User: The target is a bacterial holo-[acyl-carrier-protein] synthase: MITGSGIDIVEIKRLQQAIERWGDAFLKKVFTDKELAYSQGKRYPLQHLAARFAAKEAVFKAFGTNPKLNFKDIEISNDSYGRPYCSIKENMSPILLSMSHSHEYAVASAIIQEKKR

The starting binder is a nanobody: QVQLVESGGGVVQPGRSLRLSCAASGFTISYYSVGWYRQAPGKQRELVASINNILLSTNYADSVKGRFTISRDNSKNTMYLQMNSLKPEDTAVYYCATTRNLKLREGDVDHWGQGTQVTVSS

Where does it sit?

Model: It covers a mostly helical patch. In CDR2, binder Ile54, Leu55 and Leu56 meet a surface that includes target Ile19, Pro45, Leu46 and Leu49. CDR3 reaches target Asp24, Leu27 and Lys28, while CDR1 lies by target Gln40. Numbering is sequential along each chain and follows no antibody scheme. Every structure and binding outcome here is computed rather than measured.

User: What does Tyr31 to Arg do?

Model: Binder Tyr31, in CDR1, rests against target Gln40 and Gly41. Predicted affinity is higher with arginine, so this mutant becomes the working design, the best so far and the basis for comparison. Arg31 only grazes the same two residues, and the contacts do not explain the gain.

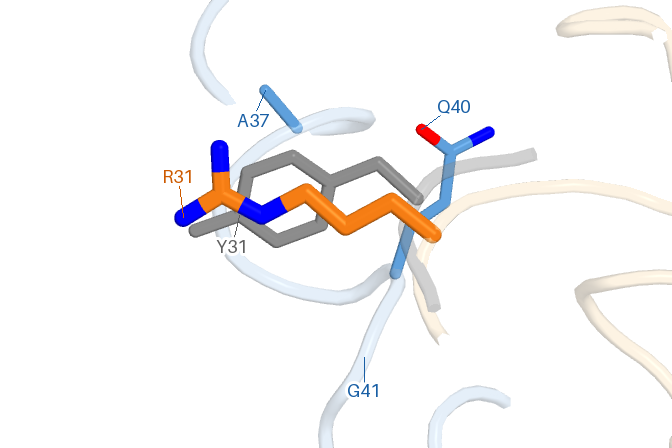
Tyr31 to Arg near target Ala37, Gln40 and Gly41, with the old side chain gray, the new one orange and target residues blue. Each close-up shows one of several predicted models, with close polar atoms joined by dashes; only those that persist from model to model count as bonds in the text.

User: And Asn101 to Arg, in CDR3?

Model: Binder Asn101 lies against target Asp24 and hydrogen-bonds to target Lys28. The substitution is expected to reduce affinity, so asparagine stays. Arg101 still touches Asp24, but the bond to Lys28 disappears, as does a backbone hydrogen bond between binder Lys103 and Asp24. A long, positive side chain probably fits poorly beside a lysine.

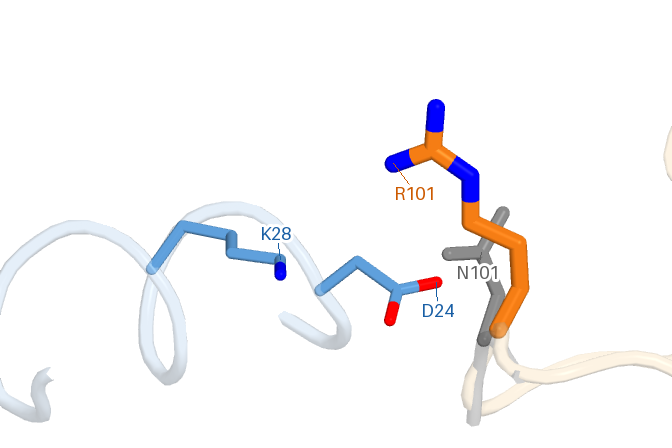
Asn101 to Arg beside target Asp24 and Lys28.

User: What about Arg31 to Thr together with Ile54 to Met?

Model: Binder Arg31 brushes target Gln40 and Gly41, while binder Ile54 sits against target Gln40 and Leu49. Predicted affinity is far lower, and neither substitution is kept. The mutant cannot be placed reliably on the target, so its contacts offer no explanation, and either change could be responsible.

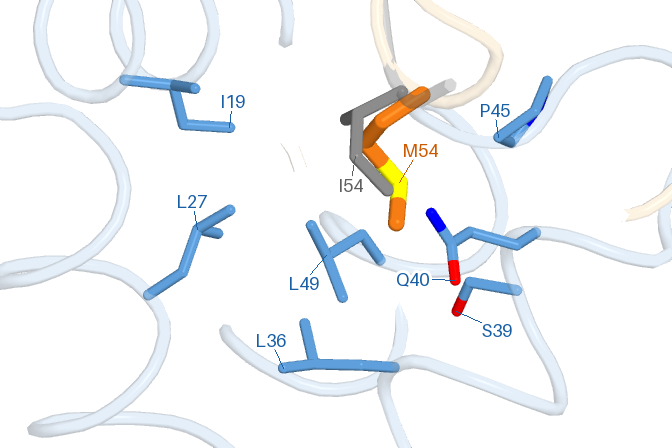
Ile54 to Met among target residues including Leu27, Gln40 and Leu49.

User: How does Arg31 to His with Leu55 to Ile fare?

Model: Binder Arg31 has only its light contact with target Gln40 and Gly41, whereas binder Leu55 nestles among target Gln16, Ile19, Glu20 and Leu46. This pair is expected to reduce affinity greatly and is dropped. His31 touches Gly41, and Ile55 keeps three partners but loses Leu46. Branching nearer the backbone may spoil the fit at 55, though the two effects are not separated.

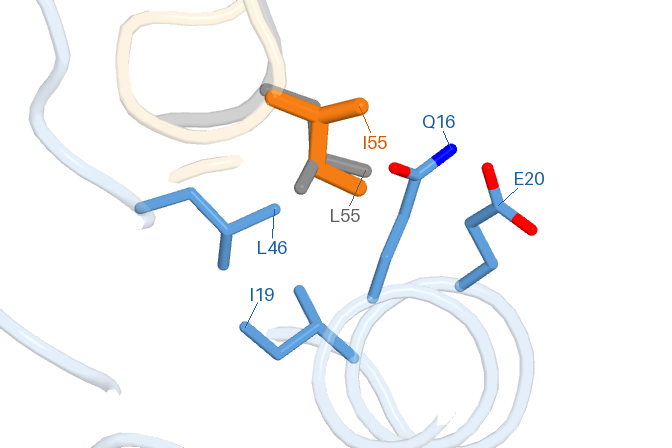
Leu55 to Ile with target Gln16, Ile19, Glu20 and Leu46.

User: What happens with Ser57 to Lys plus Arg100 to Asn?

Model: Binder Ser57, in CDR2, has no consistent partner, and binder Arg100, in CDR3, just skims target Gln40. Together the substitutions are expected to enhance affinity, and both join the working design. Lys57 forms a salt bridge with target Glu20, while Asn100 makes a backbone hydrogen bond with Gln40. Either new polar link could contribute.

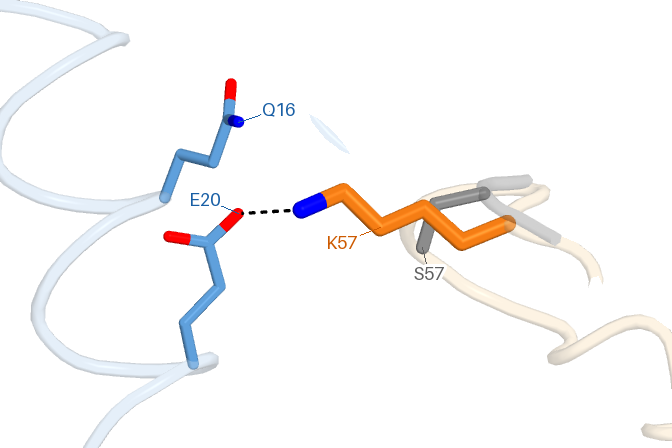
Ser57 to Lys near target Gln16 and Glu20.

User: What does Asn101 to Arg do in this background?

Model: Binder Asn101 still touches target Asp24 and hydrogen-bonds to target Lys28. Again predicted affinity is lower, and asparagine is retained. Arg101 keeps the Asp24 contact but loses the hydrogen bond and brings its positive charge close to Lys28. Repulsion is a plausible cost that a neutral amide avoids.

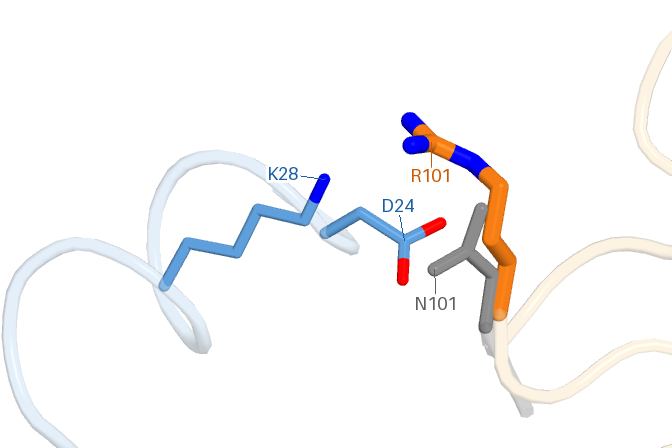
Asn101 to Arg, shown with target Asp24 and Lys28.

User: And Lys57 to Asn?

Model: Binder Lys57 pairs its charge with target Glu20. Replacing it is expected to reduce affinity, so lysine remains. Asn57 finds no lasting contact, probably because it lacks both the reach and the charge. This single substitution suggests that the salt bridge matters, while leaving the contribution of binder Asn100 unresolved.

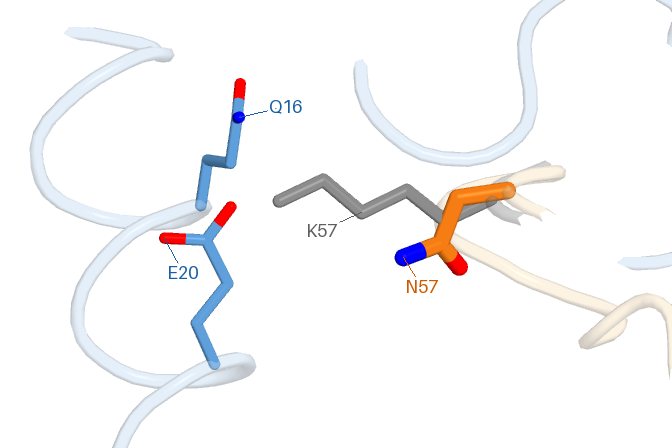
Lys57 to Asn near target Gln16 and Glu20.

User: What about Leu102 to Phe?

Model: Binder Leu102, in CDR3, lies on target Ile19, Gly23 and Leu27 and has a backbone hydrogen bond with target Asp24. With phenylalanine, predicted affinity is higher, and the mutant becomes the working design. Phe102 keeps exactly those partners. Its broad ring may cover the nonpolar patch more fully, especially where glycine's lack of a side chain leaves room.

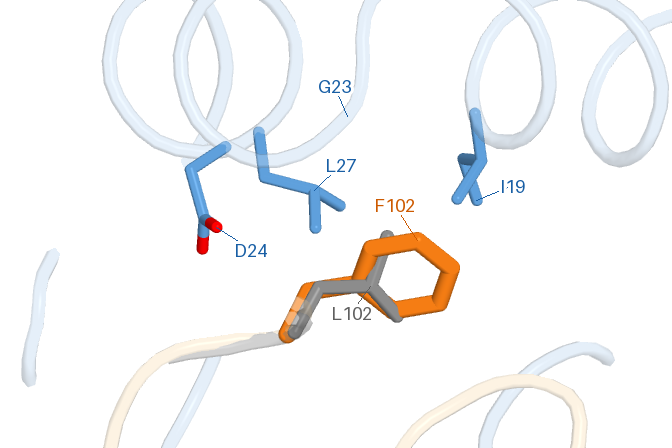
Leu102 to Phe with target Ile19, Gly23, Asp24 and Leu27.

User: How does Leu55 to Tyr compare?

Model: Binder Leu55 contacts target Gln16, Ile19, Glu20 and Leu46. Tyrosine is expected to reduce affinity sharply and is not adopted. No dependable binding arrangement emerges. One possibility is that this space suits leucine's shape too closely to accept a longer ring with a polar tip.

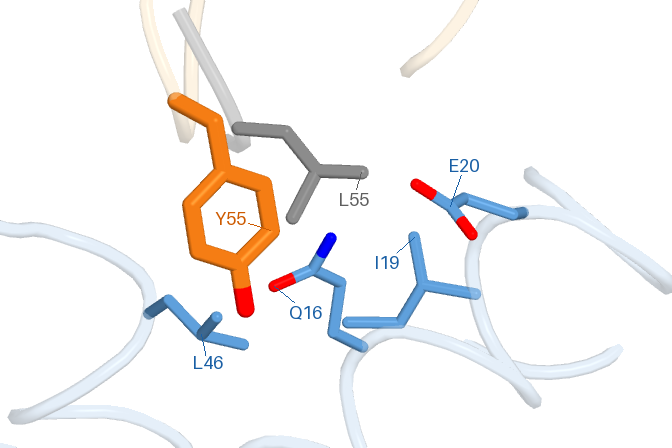
Leu55 to Tyr, overlaid on the earlier design's pose, with target Gln16, Ile19, Glu20 and Leu46.

User: And Ile54 to Asp?

Model: In the working design, binder Ile54 leans on target Leu49. Predicted affinity is much lower for the mutant, so isoleucine stays. The modelled placement is too uncertain to give contacts, but moving a carboxylate out of water and against a leucine would probably be costly.

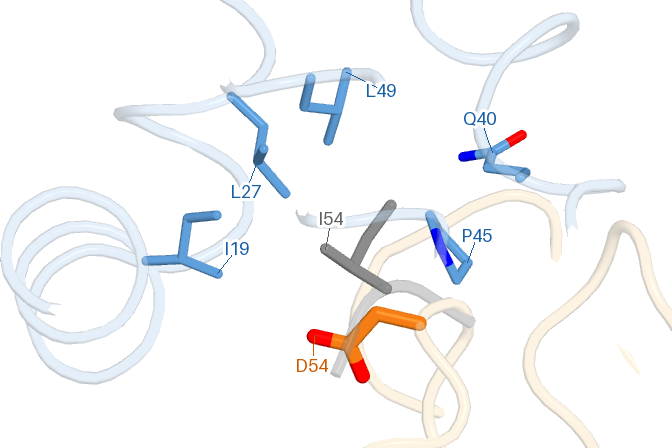
Ile54 to Asp, overlaid on the earlier design's pose, near target Ile19, Leu27, Gln40, Pro45 and Leu49.

User: What does Asn53 to Trp do?

Model: Binder Asn53, in CDR2, touches target Gln40. The substitution is expected to reduce affinity and is set aside. Trp53 spreads over target Leu36, Ser39, Gln40 and Pro45. Binder Ile54 gains target Leu27 and Leu46, and binder Arg31 gains a backbone hydrogen bond with Gln40. However, binder Leu55 loses target Ile19, and binder Leu56 loses Pro45. The ring seems to shift the loop, giving up contacts worth more than those it adds.

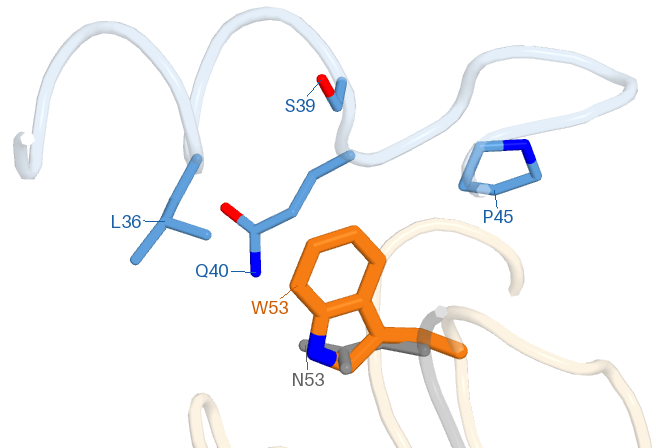
Asn53 to Trp with target Leu36, Ser39, Gln40 and Pro45.

User: What about Ile54 to Val?

Model: Binder Ile54 has target Leu49 as its partner. Predicted affinity is lower with valine, leaving the working design unchanged. Val54 still reaches Leu49, but binder Arg31 loses its contact with target Gln40. Being one carbon smaller, valine may fill the space less snugly, even though it preserves the nonpolar character.

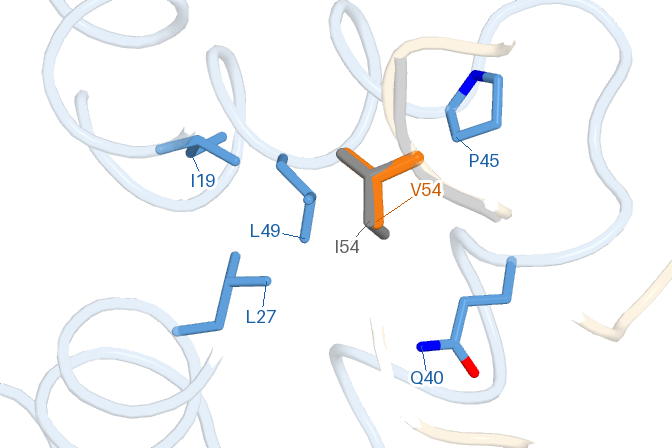
Ile54 to Val among target Ile19, Leu27, Gln40, Pro45 and Leu49.

User: And Phe102 to Ser?

Model: Binder Phe102 covers target Ile19, Gly23 and Leu27, with a backbone hydrogen bond to target Asp24. Serine is expected to reduce affinity, so the ring is kept. Ser102 retains the backbone bond and adds another hydrogen bond to Asp24, but the nonpolar contacts vanish, and binder Asn53 parts from target Gln40. The added bond apparently cannot make up for the uncovered patch.

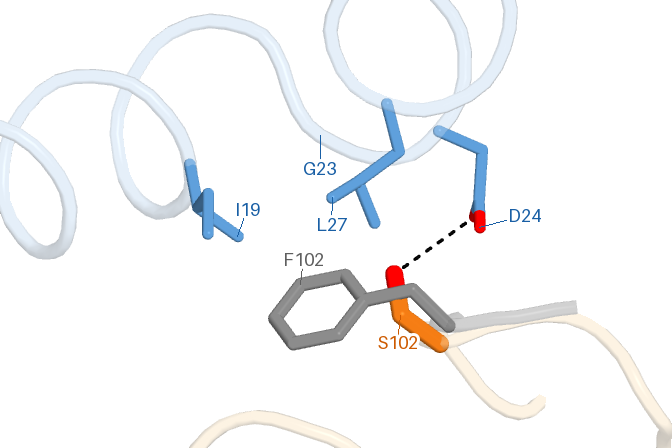
Phe102 to Ser beside target Ile19, Gly23, Asp24 and Leu27.

User: How does Leu55 to Val fare?

Model: Binder Leu55 spans target Gln16, Ile19, Glu20 and Leu46. For this mutant, predicted affinity is far lower, and leucine remains. Val55 reaches only Gln16. Elsewhere, binder Phe102 picks up target Glu20, and binder Arg31 loses target Gln40. Valine is probably too short, and together with the tyrosine result this points to a need for leucine's particular shape.

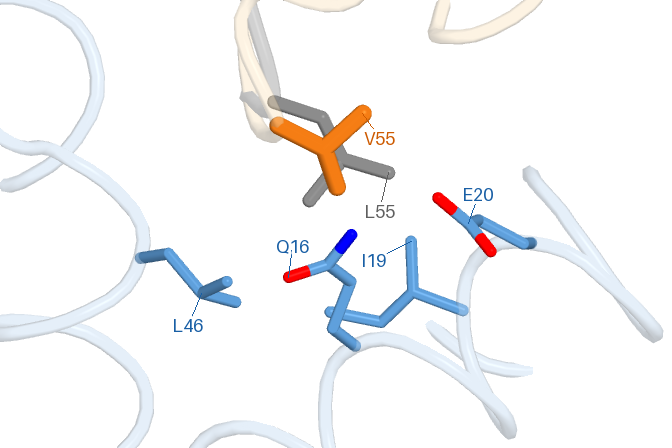
Leu55 to Val with target Gln16, Ile19, Glu20 and Leu46.

User: What happens with Phe102 to Val?

Model: The ring of binder Phe102 rests on target Ile19, Gly23 and Leu27. Predicted affinity is lower with valine, which is not carried forward. Val102 touches target Gly23, Asp24 and Leu27 and keeps the backbone bond to Asp24, but misses Ile19. Binder Asn53 also loses target Gln40. Size seems to matter here as well as hydrophobicity.

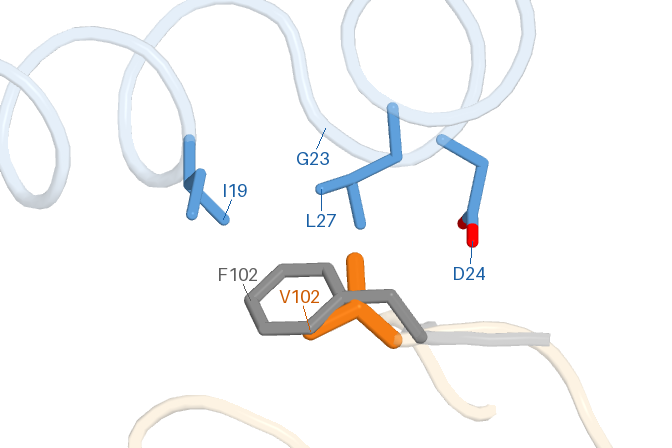
Phe102 to Val near target Ile19, Gly23, Asp24 and Leu27.

User: What about Arg31 to Trp combined with Asn53 to Tyr?

Model: Binder Arg31 and Asn53 both lie against target Gln40. The combination is expected to reduce affinity greatly and is discarded. The prediction gives no trustworthy placement, so there are no contacts to interpret, and this mutant alone cannot show which substitution is responsible.

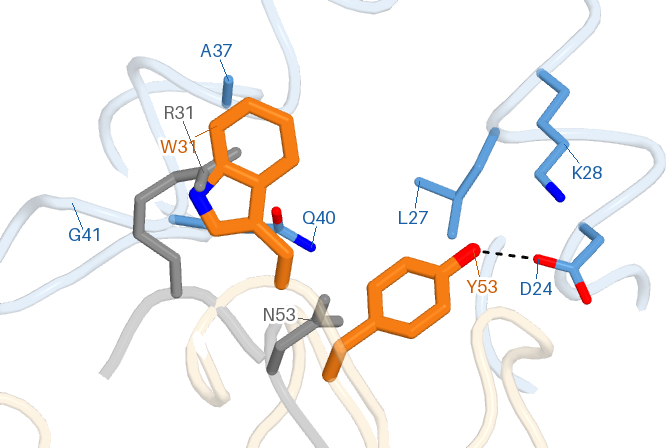
Arg31 to Trp and Asn53 to Tyr, with target residues including Asp24, Lys28, Gln40 and Gly41.

User: And Asn53 to Tyr by itself?

Model: Binder Asn53 contacts target Gln40, as before. Predicted affinity is again far lower, so asparagine stays. The placement is uncertain here too. Tyr53 is thus enough to cause a large loss, and the effect of Trp31 remains unknown. Aromatic rings seem to suit position 53 poorly, but size alone cannot explain it, since the larger tryptophan costs less.

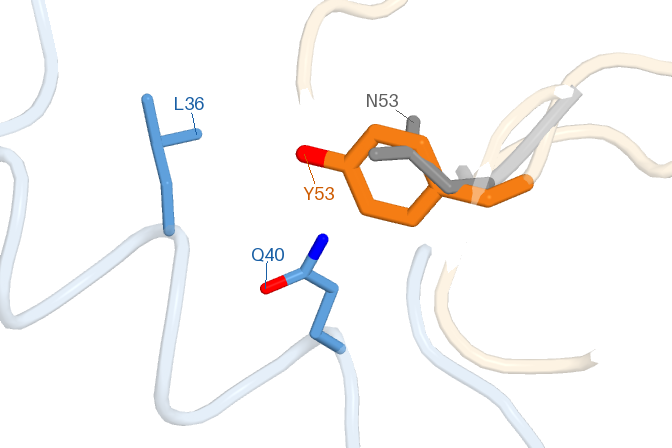
Asn53 to Tyr near target Leu36 and Gln40.

User: Which design ranks best overall?

Model: It is the working design carrying Tyr31 to Arg, Ser57 to Lys, Arg100 to Asn and Leu102 to Phe. Its predicted affinity is far higher than that of the starting nanobody, and its interface is modelled with confidence.

Its sequence is: QVQLVESGGGVVQPGRSLRLSCAASGFTISRYSVGWYRQAPGKQRELVASINNILLKTNYADSVKGRFTISRDNSKNTMYLQMNSLKPEDTAVYYCATTNNFKLREGDVDHWGQGTQVTVSS

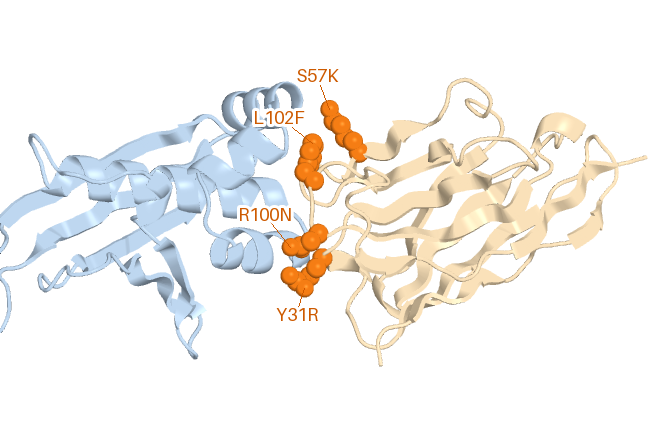
The whole final complex, with the target pale blue, the binder pale orange and side chains that differ from the start as orange spheres.

User: What does this target want from a binder?

Model: The predictions favor a closely fitted nonpolar core. That means isoleucine at binder position 54 against target Leu49, leucine at 55 reaching target Ile19 and Leu46, and phenylalanine at 102 across target Ile19, Gly23 and Leu27.

Around that core, they favor binder Lys57 opposite target Glu20 and a neutral Asn101 bonded to target Lys28, with backbone hydrogen bonds linking binder 102 and 103 to target Asp24. Beside target Gln40, the preferred binder has Asn53, Arg31 and Asn100, although Asn100 is never assessed alone.

They disfavor smaller side chains at binder 54, 55 and 102, a negative charge at 54, arginine at 101, tyrosine at 55, and tyrosine or tryptophan at 53. Extra contacts appear to be a poor trade when they disturb the core's fit.